# Designing an antibody Fv against a DUF3297 family protein

The target is a DUF3297 family protein from Methylophaga sp.

Target sequence: MNDTTSLPVLPDRLSIDPKSPHHIAEIFEHNIGIRVNGKERNDVDEYCISEGWVKIASLKAVDRRGQPLMMKIKGTIEAYYL

Starting Fv, numbered sequentially along each chain: VH: DVQLQESGPSLVKPSQTLSLTCSVTGDSITSDAWSWIRKFPGNRLEYMGYVSSSGSTFYNPSLKSRISITRDTSKNQYYLDLNSVTTEDTATYYCANEDLEYWGQGTLVTVSA VL: DIVLTQSPATLSVTPGNSVSLSCRASQSIIIKLHWYQQKSHESPRLLIKYLSLSASGIPSRFSGSGSGTDFTLSINSVETEDFGMYFCQQSQRYPYTFGGGTKLEIK

Computed backbone of the complex, before any changes:
């Protein structure tokens, strides 16, 4: 038996931000892994597979609201359940 | 300018449902995501869950079989229902926005026979 | 879940002295580590967000630092209004979790 048959399908685009239209709350009951160009990342806030990018929070820059700026990193994106 | 205020009973009997309301002013409830947090005696804080801006919900797995978070956009309120409470659910309950920047005042709920 | 362990549990300090409060995480945290102050059953007050960014209206004597699993809240020249509870909180993974707190009290 494979537990993945009970898991929500990972979408083309997904955001951790509950205010995003790309947020799917039930997916975050599970742990998600992300690879960019074959290398795992643990700092991804949003991904889009078809457009080939992830967004991560900047460690150095903030927007006008005092939140970290989101940086887009392009590449081949893989998303999977851990 | 966003303000949150918890309301509900301060005493609930074991096995009953704890039901709380958070009233939000200064912003539309659909423009943010909204959380429930509780603080036990002894200063332990627990994140309980949220309702997203689209109305979907996340629940802490430790509570998932017992918790329900809902909202009423016409009243600009969201709600906590916690079923089958025990004395271990005695805590101060807070509502807050998703960033946990704006908090209500907190309401102590005691679960006692 | 990411467990946050704060130390010490209680820190006694004379006003005017400086202190450091520790928060250690069970897993590495990249940027989403935040600090709150809570007095006498008041609401938590956000002090520091994303490791080191001051929240709006927070005095400059509060600063945050750290990386990986070790994080610190520093209070330079503690004032009498600073006494109370301090919590770290992570928003890197659901569910969000809080540390057990450090009580800052007058010596």
């Amino acid at each position: 038996m494979n537990d993945t048959t009970s898991l929500p399908v990972l979408p083309d685009r997904l955001s951790i931000d509950p205010k995003s239209p790309h947020h799917i709350a039930e997916i975050f009951e599970h742990n998600i892994g992300i690879r960019v160009n074959g290398k795992e990342r643990n700092d991804v806030d949003e991904y889009c597979i078809s457009e080939g990018w992830v967004k991560i929070a900047s460690l150095k820059a903030v927007d006008r609201r005092g939140q970290p700026l989101m940086m887009k990193i392009k590449g081949t994106i893989e998303a999977y359940y851990l | 300018d966003v303000q949150l205020q918890e309301s509900g009973p301060s005493l609930v009997k074991p096995s009953q449902t704890l039901s709380l309301t958070c009233s939000v002013t200064g912003d539309s409830i659909t423009s943010d995501a909204w959380s429930w947090i509780r603080k036990f005696p002894g200063n332990r804080l627990e994140y309980m869950g949220y309702v997203s801006s689209s109305g979907s919900t996340f629940y802490n797995p430790s509570l998932k079989s017992r918790i329900s978070i809902t909202r009423d956009t016409s009243k600009n309120q969201y709600y906590l229902d916690l079923n089958s409470v025990t004395t271990e659910d005695t805590a101060t309950y807070y509502c807050a926005n998703e960033d946990l920047e704006y908090w209500g005042q907190g309401t102590l709920v005691t679960v006692s026979a | 879940d990411i467990v946050l362990t704060q130390s010490p549990a209680t820190l006694s300090v004379t006003p005017g002295n400086s202190v450091s409060l520790s928060c250690r995480a069970s897993q590495s945290i990249i940027i989403k580590l935040h600090w709150y102050q809570q007095k006498s059953h008041e609401s938590p007050r956000l002090l520091i967000k994303y490791l080191s960014l001051s929240a709006s209206g927070i005095p400059s004597r509060f600063s945050g630092s750290g990386s990986g699993t070790d994080f610190t809240l520093s209070i330079n020249s503690v004032e009498t209004e600073d006494f109370g509870m301090y919590f770290c909180q992570q928003s890197q993974r659901y569910p969000y979790t809080f540390g057990g707190g450090t009580k800052l009290e007058i010596k």

All structures and changes in binding described here come from computation, and none has been checked by experiment.

## Step 1: heavy-chain Ser56 to Tyr and Thr57 to Ser, light-chain Tyr50 to Lys and Gln92 to Glu

What do these four mutations do to the starting design?

Prediction: The modelled interaction gets much weaker. Originally, heavy-chain Ser56 and Thr57 in CDR-H2 graze target Ala25, light-chain Tyr50 in CDR-L2 rests on target Pro68, and light-chain Gln92 in CDR-L3 brushes target Ile16 and Asn42. The mutant cannot be placed reliably on the target, so no single mutation can be blamed. The starting design remains the running best.

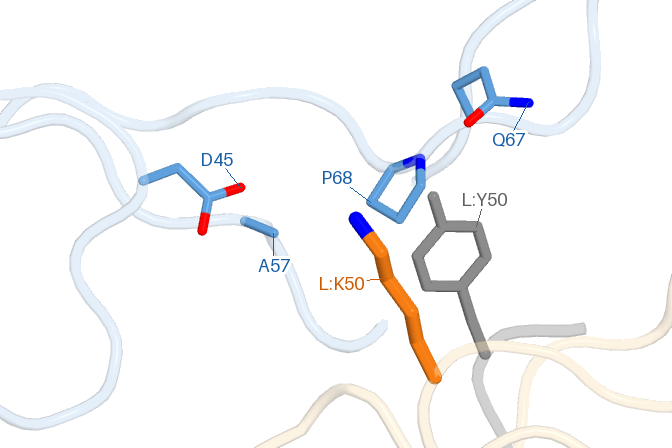
Light-chain Tyr50 to Lys near target Asp45, Ala57, Gln67 and Pro68, with the old side chain gray, the new one orange and the target blue. These views use one predicted model apiece and draw its polar contacts as dashes; only those that persist from model to model count as bonds in the text.

## Step 2: light-chain Tyr50 to Phe

What if this tyrosine loses its hydroxyl?

Prediction: Predicted affinity is essentially unchanged. Phe keeps the contact with target Pro68 and also lies against Gln67. Aromatic rings stack well on proline, and the hydroxyl appears dispensable here. The mutation is not kept.

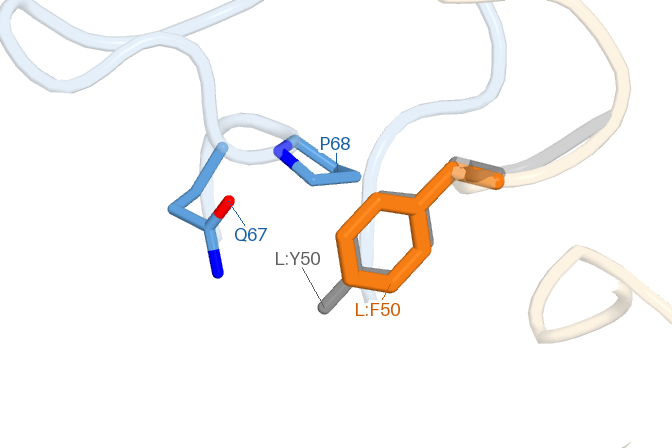
Light-chain Tyr50 to Phe beside target Gln67 and Pro68.

## Step 3: light-chain Ile31 to Leu and Tyr50 to Leu

How does leucine fare at both positions?

Prediction: Predicted affinity falls. In CDR-L1, Leu31 touches target Leu59 and Pro68 as Ile did, and Leu50 still meets Pro68. With the partners unchanged, the contacts do not explain the drop. Both mutations are discarded.

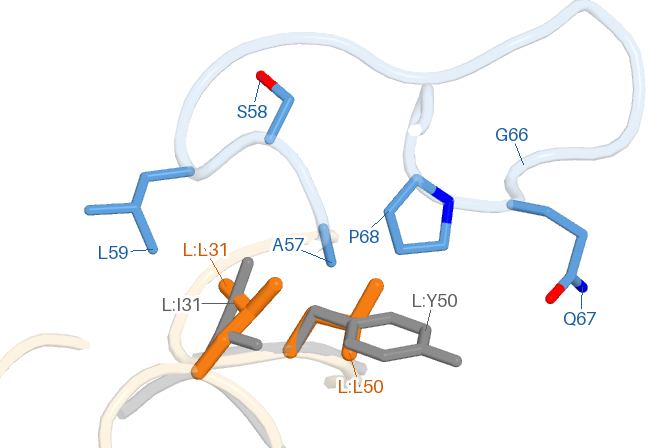
Light-chain Ile31 to Leu and Tyr50 to Leu near target Leu59, Gln67 and Pro68.

## Step 4: light-chain Tyr50 to Leu

What does this mutation do alone?

Prediction: It is expected to hurt, although Leu still reaches target Pro68. Since Phe is tolerated, a flat ring probably covers the proline better than a branched side chain does. This could also account for the loss in step 3. Tyr50 stays.

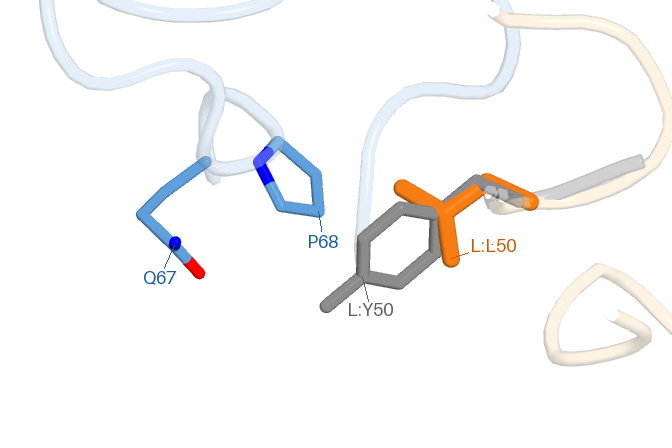
Light-chain Tyr50 to Leu beside target Gln67 and Pro68.

## Step 5: heavy-chain Phe58 to Ala

What follows from removing this CDR-H2 ring?

Prediction: Predicted affinity rises. Phe lies against target Glu29, whereas Ala touches both Ala25 and Glu29, and the backbone of heavy-chain Tyr59 gains a hydrogen bond to Glu29. The smaller residue may let the loop settle closer to this target helix.

Light-chain Leu53 also reaches target Leu59, and light-chain Gln92 bonds to the backbone of target Asn42, while light-chain Arg93 loses its hydrogen bond to target Asn31. This design becomes the running best.

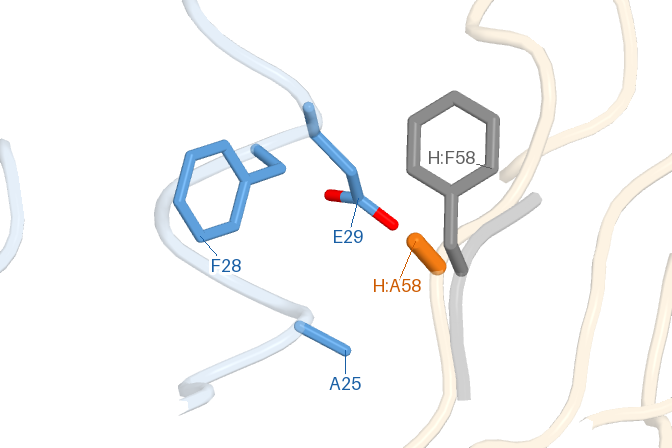
Heavy-chain Phe58 to Ala beside target Ala25, Phe28 and Glu29.

## Step 6: light-chain Tyr94 to Gln

What does a flexible, polar side chain do in CDR-L3?

Prediction: The modelled interaction holds about steady. Gln gives up the tyrosine's packing against target Phe28 and Glu29 but retains the backbone hydrogen bond to Asn31. That packing seems to contribute little in this design. The running best keeps Tyr94.

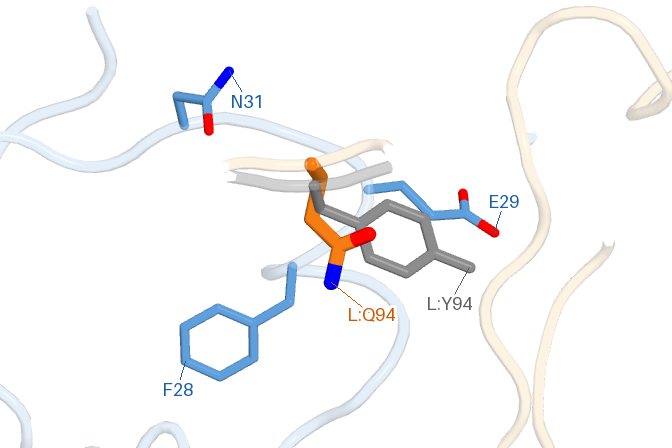
Light-chain Tyr94 to Gln near target Phe28, Glu29 and Asn31.

## Step 7: heavy-chain Ser56 to Thr

What difference does an added methyl group make?

Prediction: Predicted affinity hardly moves. Ser only grazes target Ala25, while Thr forms a hydrogen bond to its backbone, and light-chain Leu51 picks up target Leu59. The new bond may merely replace one to water. The mutation is not adopted at this step.

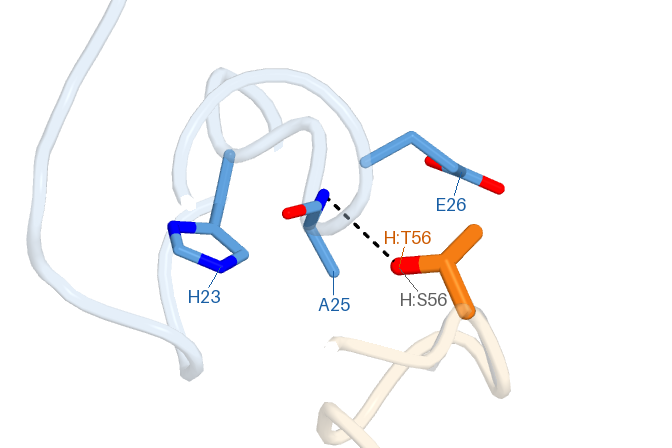
Heavy-chain Ser56 to Thr near target His23, Ala25 and Glu26.

## Step 8: light-chain Lys32 to Tyr

How does a neutral ring compare with this CDR-L1 lysine?

Prediction: The modelled interaction gets weaker. Lys forms a salt bridge with target Asp45, and Tyr offers only a hydrogen bond in its place. The acid apparently prefers a positively charged partner, so Lys32 stays.

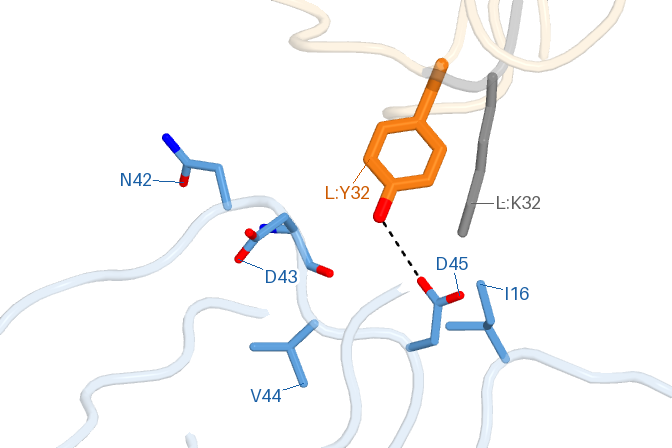
Light-chain Lys32 to Tyr near target Asn42, Asp43 and Asp45.

## Step 9: heavy-chain Ser52 to Leu and Ala58 to Arg

What happens when both CDR-H2 side chains grow?

Prediction: Predicted affinity decreases sharply. Ser52 sits against target Pro18, and Ala58 against Ala25 and Glu29, but the mutant yields no trustworthy binding arrangement. Crowding is a plausible cause, though either mutation could be responsible. Neither is kept.

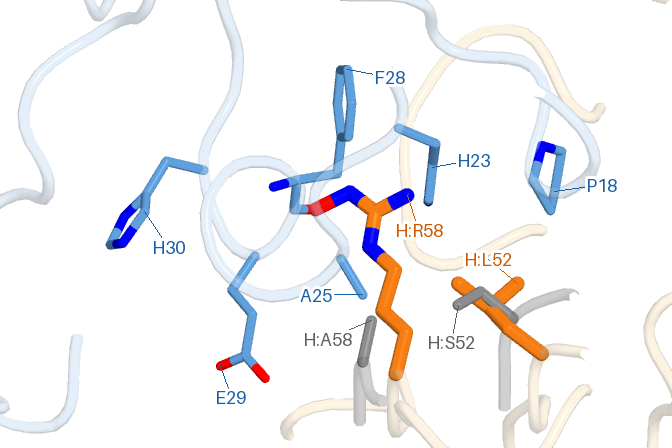
Heavy-chain Ser52 to Leu and Ala58 to Arg near target Pro18, Ala25 and Glu29.

## Step 10: heavy-chain Ala33 to Glu, light-chain Ile31 to Tyr

What comes of an acid in CDR-H1 and a ring in CDR-L1?

Prediction: The pair is expected to hurt badly. Heavy-chain residue 33 trades its packing on target Pro18 for a salt bridge with Lys19. Light-chain Tyr31 keeps the isoleucine's contacts with target Ala57 and Leu59, adds Pro68 and hydrogen-bonds to Asp45.

However, heavy-chain Ser52 and Ser53 lose their packing and hydrogen bonds, respectively, with target Pro18. Disturbing that site probably outweighs the gains, though the mutations' shares cannot be separated. The running best is unchanged.

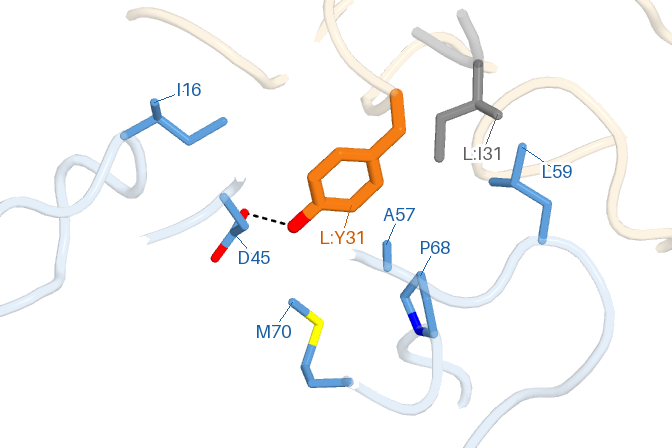
Light-chain Ile31 to Tyr near target Asp45, Ala57, Leu59 and Pro68.

## Step 11: heavy-chain Ser54 to Thr and Ser56 to Thr, light-chain Ser52 to Ile and Tyr94 to Phe

How does the design respond to these four more hydrophobic residues?

Prediction: The modelled interaction gets stronger. Heavy-chain Ser54 and light-chain Ser52 have no stable contacts, whereas Thr54 in CDR-H2 brushes target His23 and Ile52 in CDR-L2 packs against target Leu59, which light-chain Leu53 releases. Heavy-chain Thr56 rests on target Ala25 and bonds to its backbone. Light-chain Phe94 stays on target Phe28 and Glu29 but loses the bond to Asn31.

Heavy-chain Thr57 also gains backbone hydrogen bonding with target Glu26, and light-chain Tyr50 reaches target Gln67. Thr56 alone was neutral, so the benefit likely comes from the others or the combination. All four enter the running best.

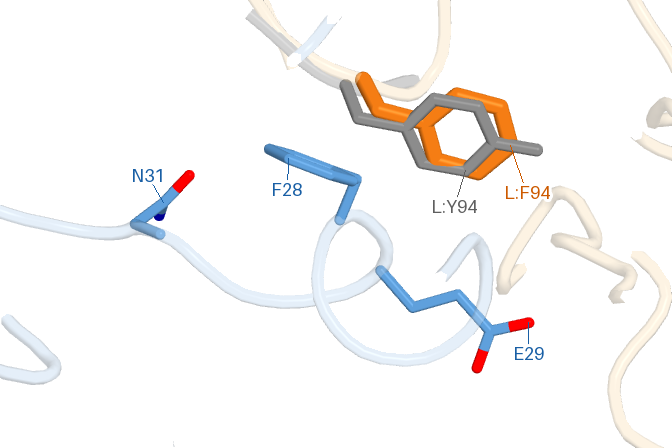
Light-chain Tyr94 to Phe near target Phe28, Glu29 and Asn31.

## Step 12: light-chain Lys32 to Tyr

How does this mutation fare in the updated design?

Prediction: Predicted affinity falls again. The salt bridge to target Asp45 once more becomes a hydrogen bond. In addition, light-chain Tyr50 lets go of target Gln67, and light-chain Phe94 of target Phe28. The repeat supports a role for the charge, and Lys32 is retained.

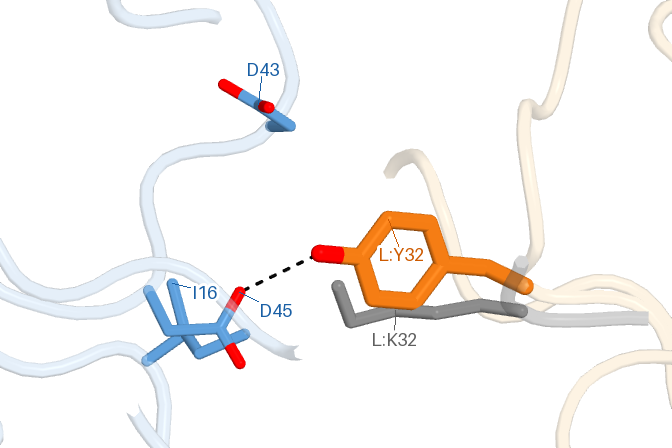
Light-chain Lys32 to Tyr near target Ile16, Asp43 and Asp45.

## Step 13: heavy-chain Ser52 to Ala and Glu98 to Ile

What if these two polar residues become nonpolar?

Prediction: Predicted affinity increases. Ala52 keeps the serine's contact with target Pro18, and Ile98 in CDR-H3 covers Lys19 as well as the Pro18 that Glu touched. Nonpolar neighbours plausibly suit the proline ring, though neither mutation is tested alone.

Heavy-chain Thr54 now packs against target Pro21 and bonds to the His23 backbone, while heavy-chain Thr57 loses a hydrogen bond to target Glu26. Both mutations are carried forward.

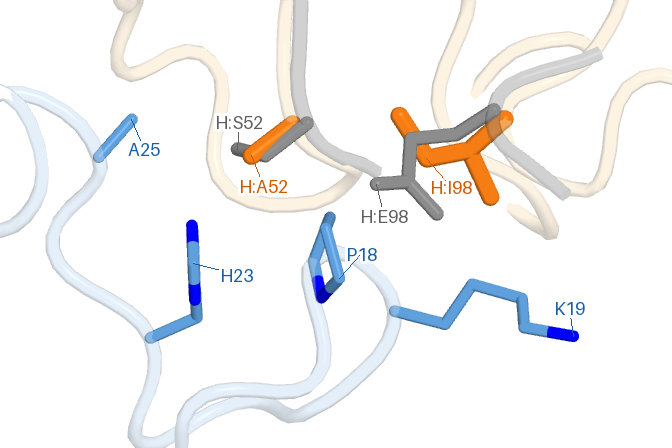
Heavy-chain Ser52 to Ala and Glu98 to Ile near target Pro18 and Lys19.

## Step 14: heavy-chain Ile98 to Leu, light-chain Phe94 to His

What is the effect of these similarly sized replacements?

Prediction: The modelled interaction weakens greatly. Leu98 keeps target Pro18 but loses Lys19, while His94 meets target Phe28 and Glu29 as Phe did. Heavy-chain Thr54 loses its bond to target His23, and Thr56 its packing on target Ala25 and Glu26. Position 94 tolerated Gln earlier, which hints at Leu98 as the cause without proving it. Both are dropped.

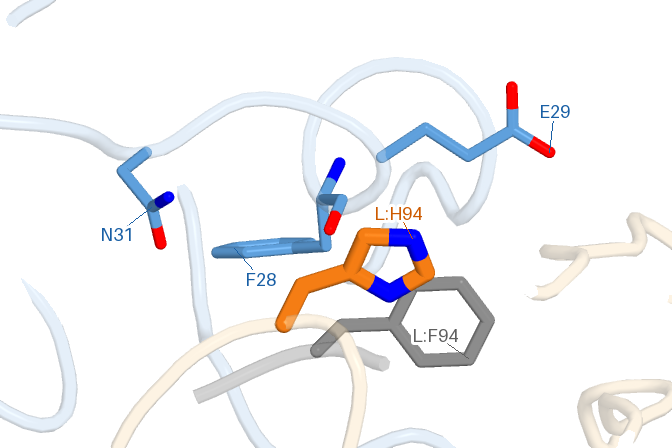
Light-chain Phe94 to His near target Phe28, Glu29 and Asn31.

## Step 15: light-chain Ile31 to Pro

What does proline do in CDR-L1?

Prediction: It is expected to hurt. Ile spans target Ala57, Leu59 and Pro68, but Pro reaches only Leu59, probably leaving this hydrophobic patch poorly covered. Light-chain Ile52 loses target Leu59 and heavy-chain Thr54 its bond to target His23, although light-chain Gln92 bonds to the backbone of target Asn42. Ile31 stays.

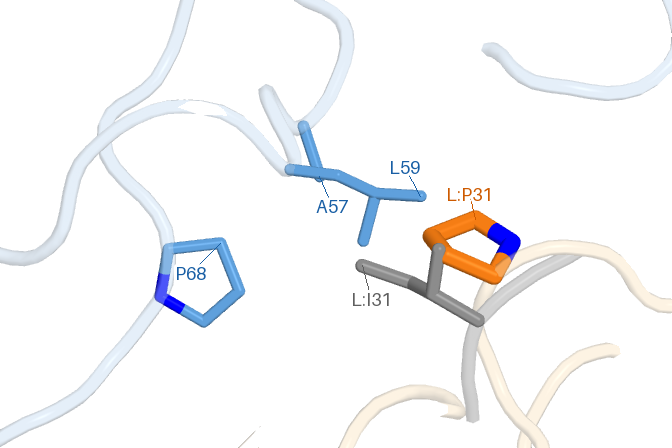
Light-chain Ile31 to Pro near target Ala57, Leu59 and Pro68.

## The final design

The best design is that of step 13, which combines the mutations from steps 5, 11 and 13. Its interface is modelled with confidence, and its predicted affinity is far above that of the start.

Final sequence: VH: DVQLQESGPSLVKPSQTLSLTCSVTGDSITSDAWSWIRKFPGNRLEYMGYVASTGTTAYNPSLKSRISITRDTSKNQYYLDLNSVTTEDTATYYCANIDLEYWGQGTLVTVSA VL: DIVLTQSPATLSVTPGNSVSLSCRASQSIIIKLHWYQQKSHESPRLLIKYLILSASGIPSRFSGSGSGTDFTLSINSVETEDFGMYFCQQSQRFPYTFGGGTKLEIK

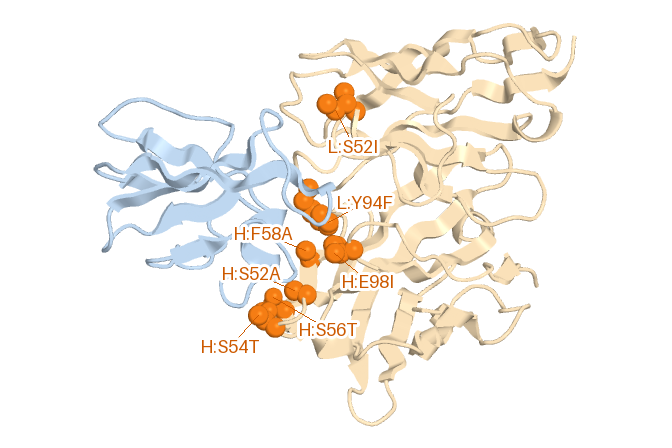
The final complex, with the target pale blue, the binder pale orange and side chains that differ from the start as orange spheres.

## What this target wants from a binder

Around target Pro18 and Lys19, the predictions favor nonpolar packing from heavy-chain Ala33, Ala52 and Ile98, alongside hydrogen bonds from Ser53 and a salt bridge from Asp99. From target His23 to Glu29, they favor a close-fitting CDR-H2, with Thr54, Thr56 and especially the small Ala58. Heavy-chain Tyr50 and Lys64 also bond to this stretch but were never varied.

On the light chain, they favor a positive charge at 32 for target Asp45, an aromatic ring at 50 for target Pro68, and isoleucine at 31 and 52 against target Leu59. Position 94 appears more permissive.

They disfavor Tyr at light-chain 32, Leu at 50 and Pro at 31. Bulky replacements in CDR-H2, Glu at heavy-chain 33 and Leu at heavy-chain 98 also warrant caution, though each was tested only alongside other mutations.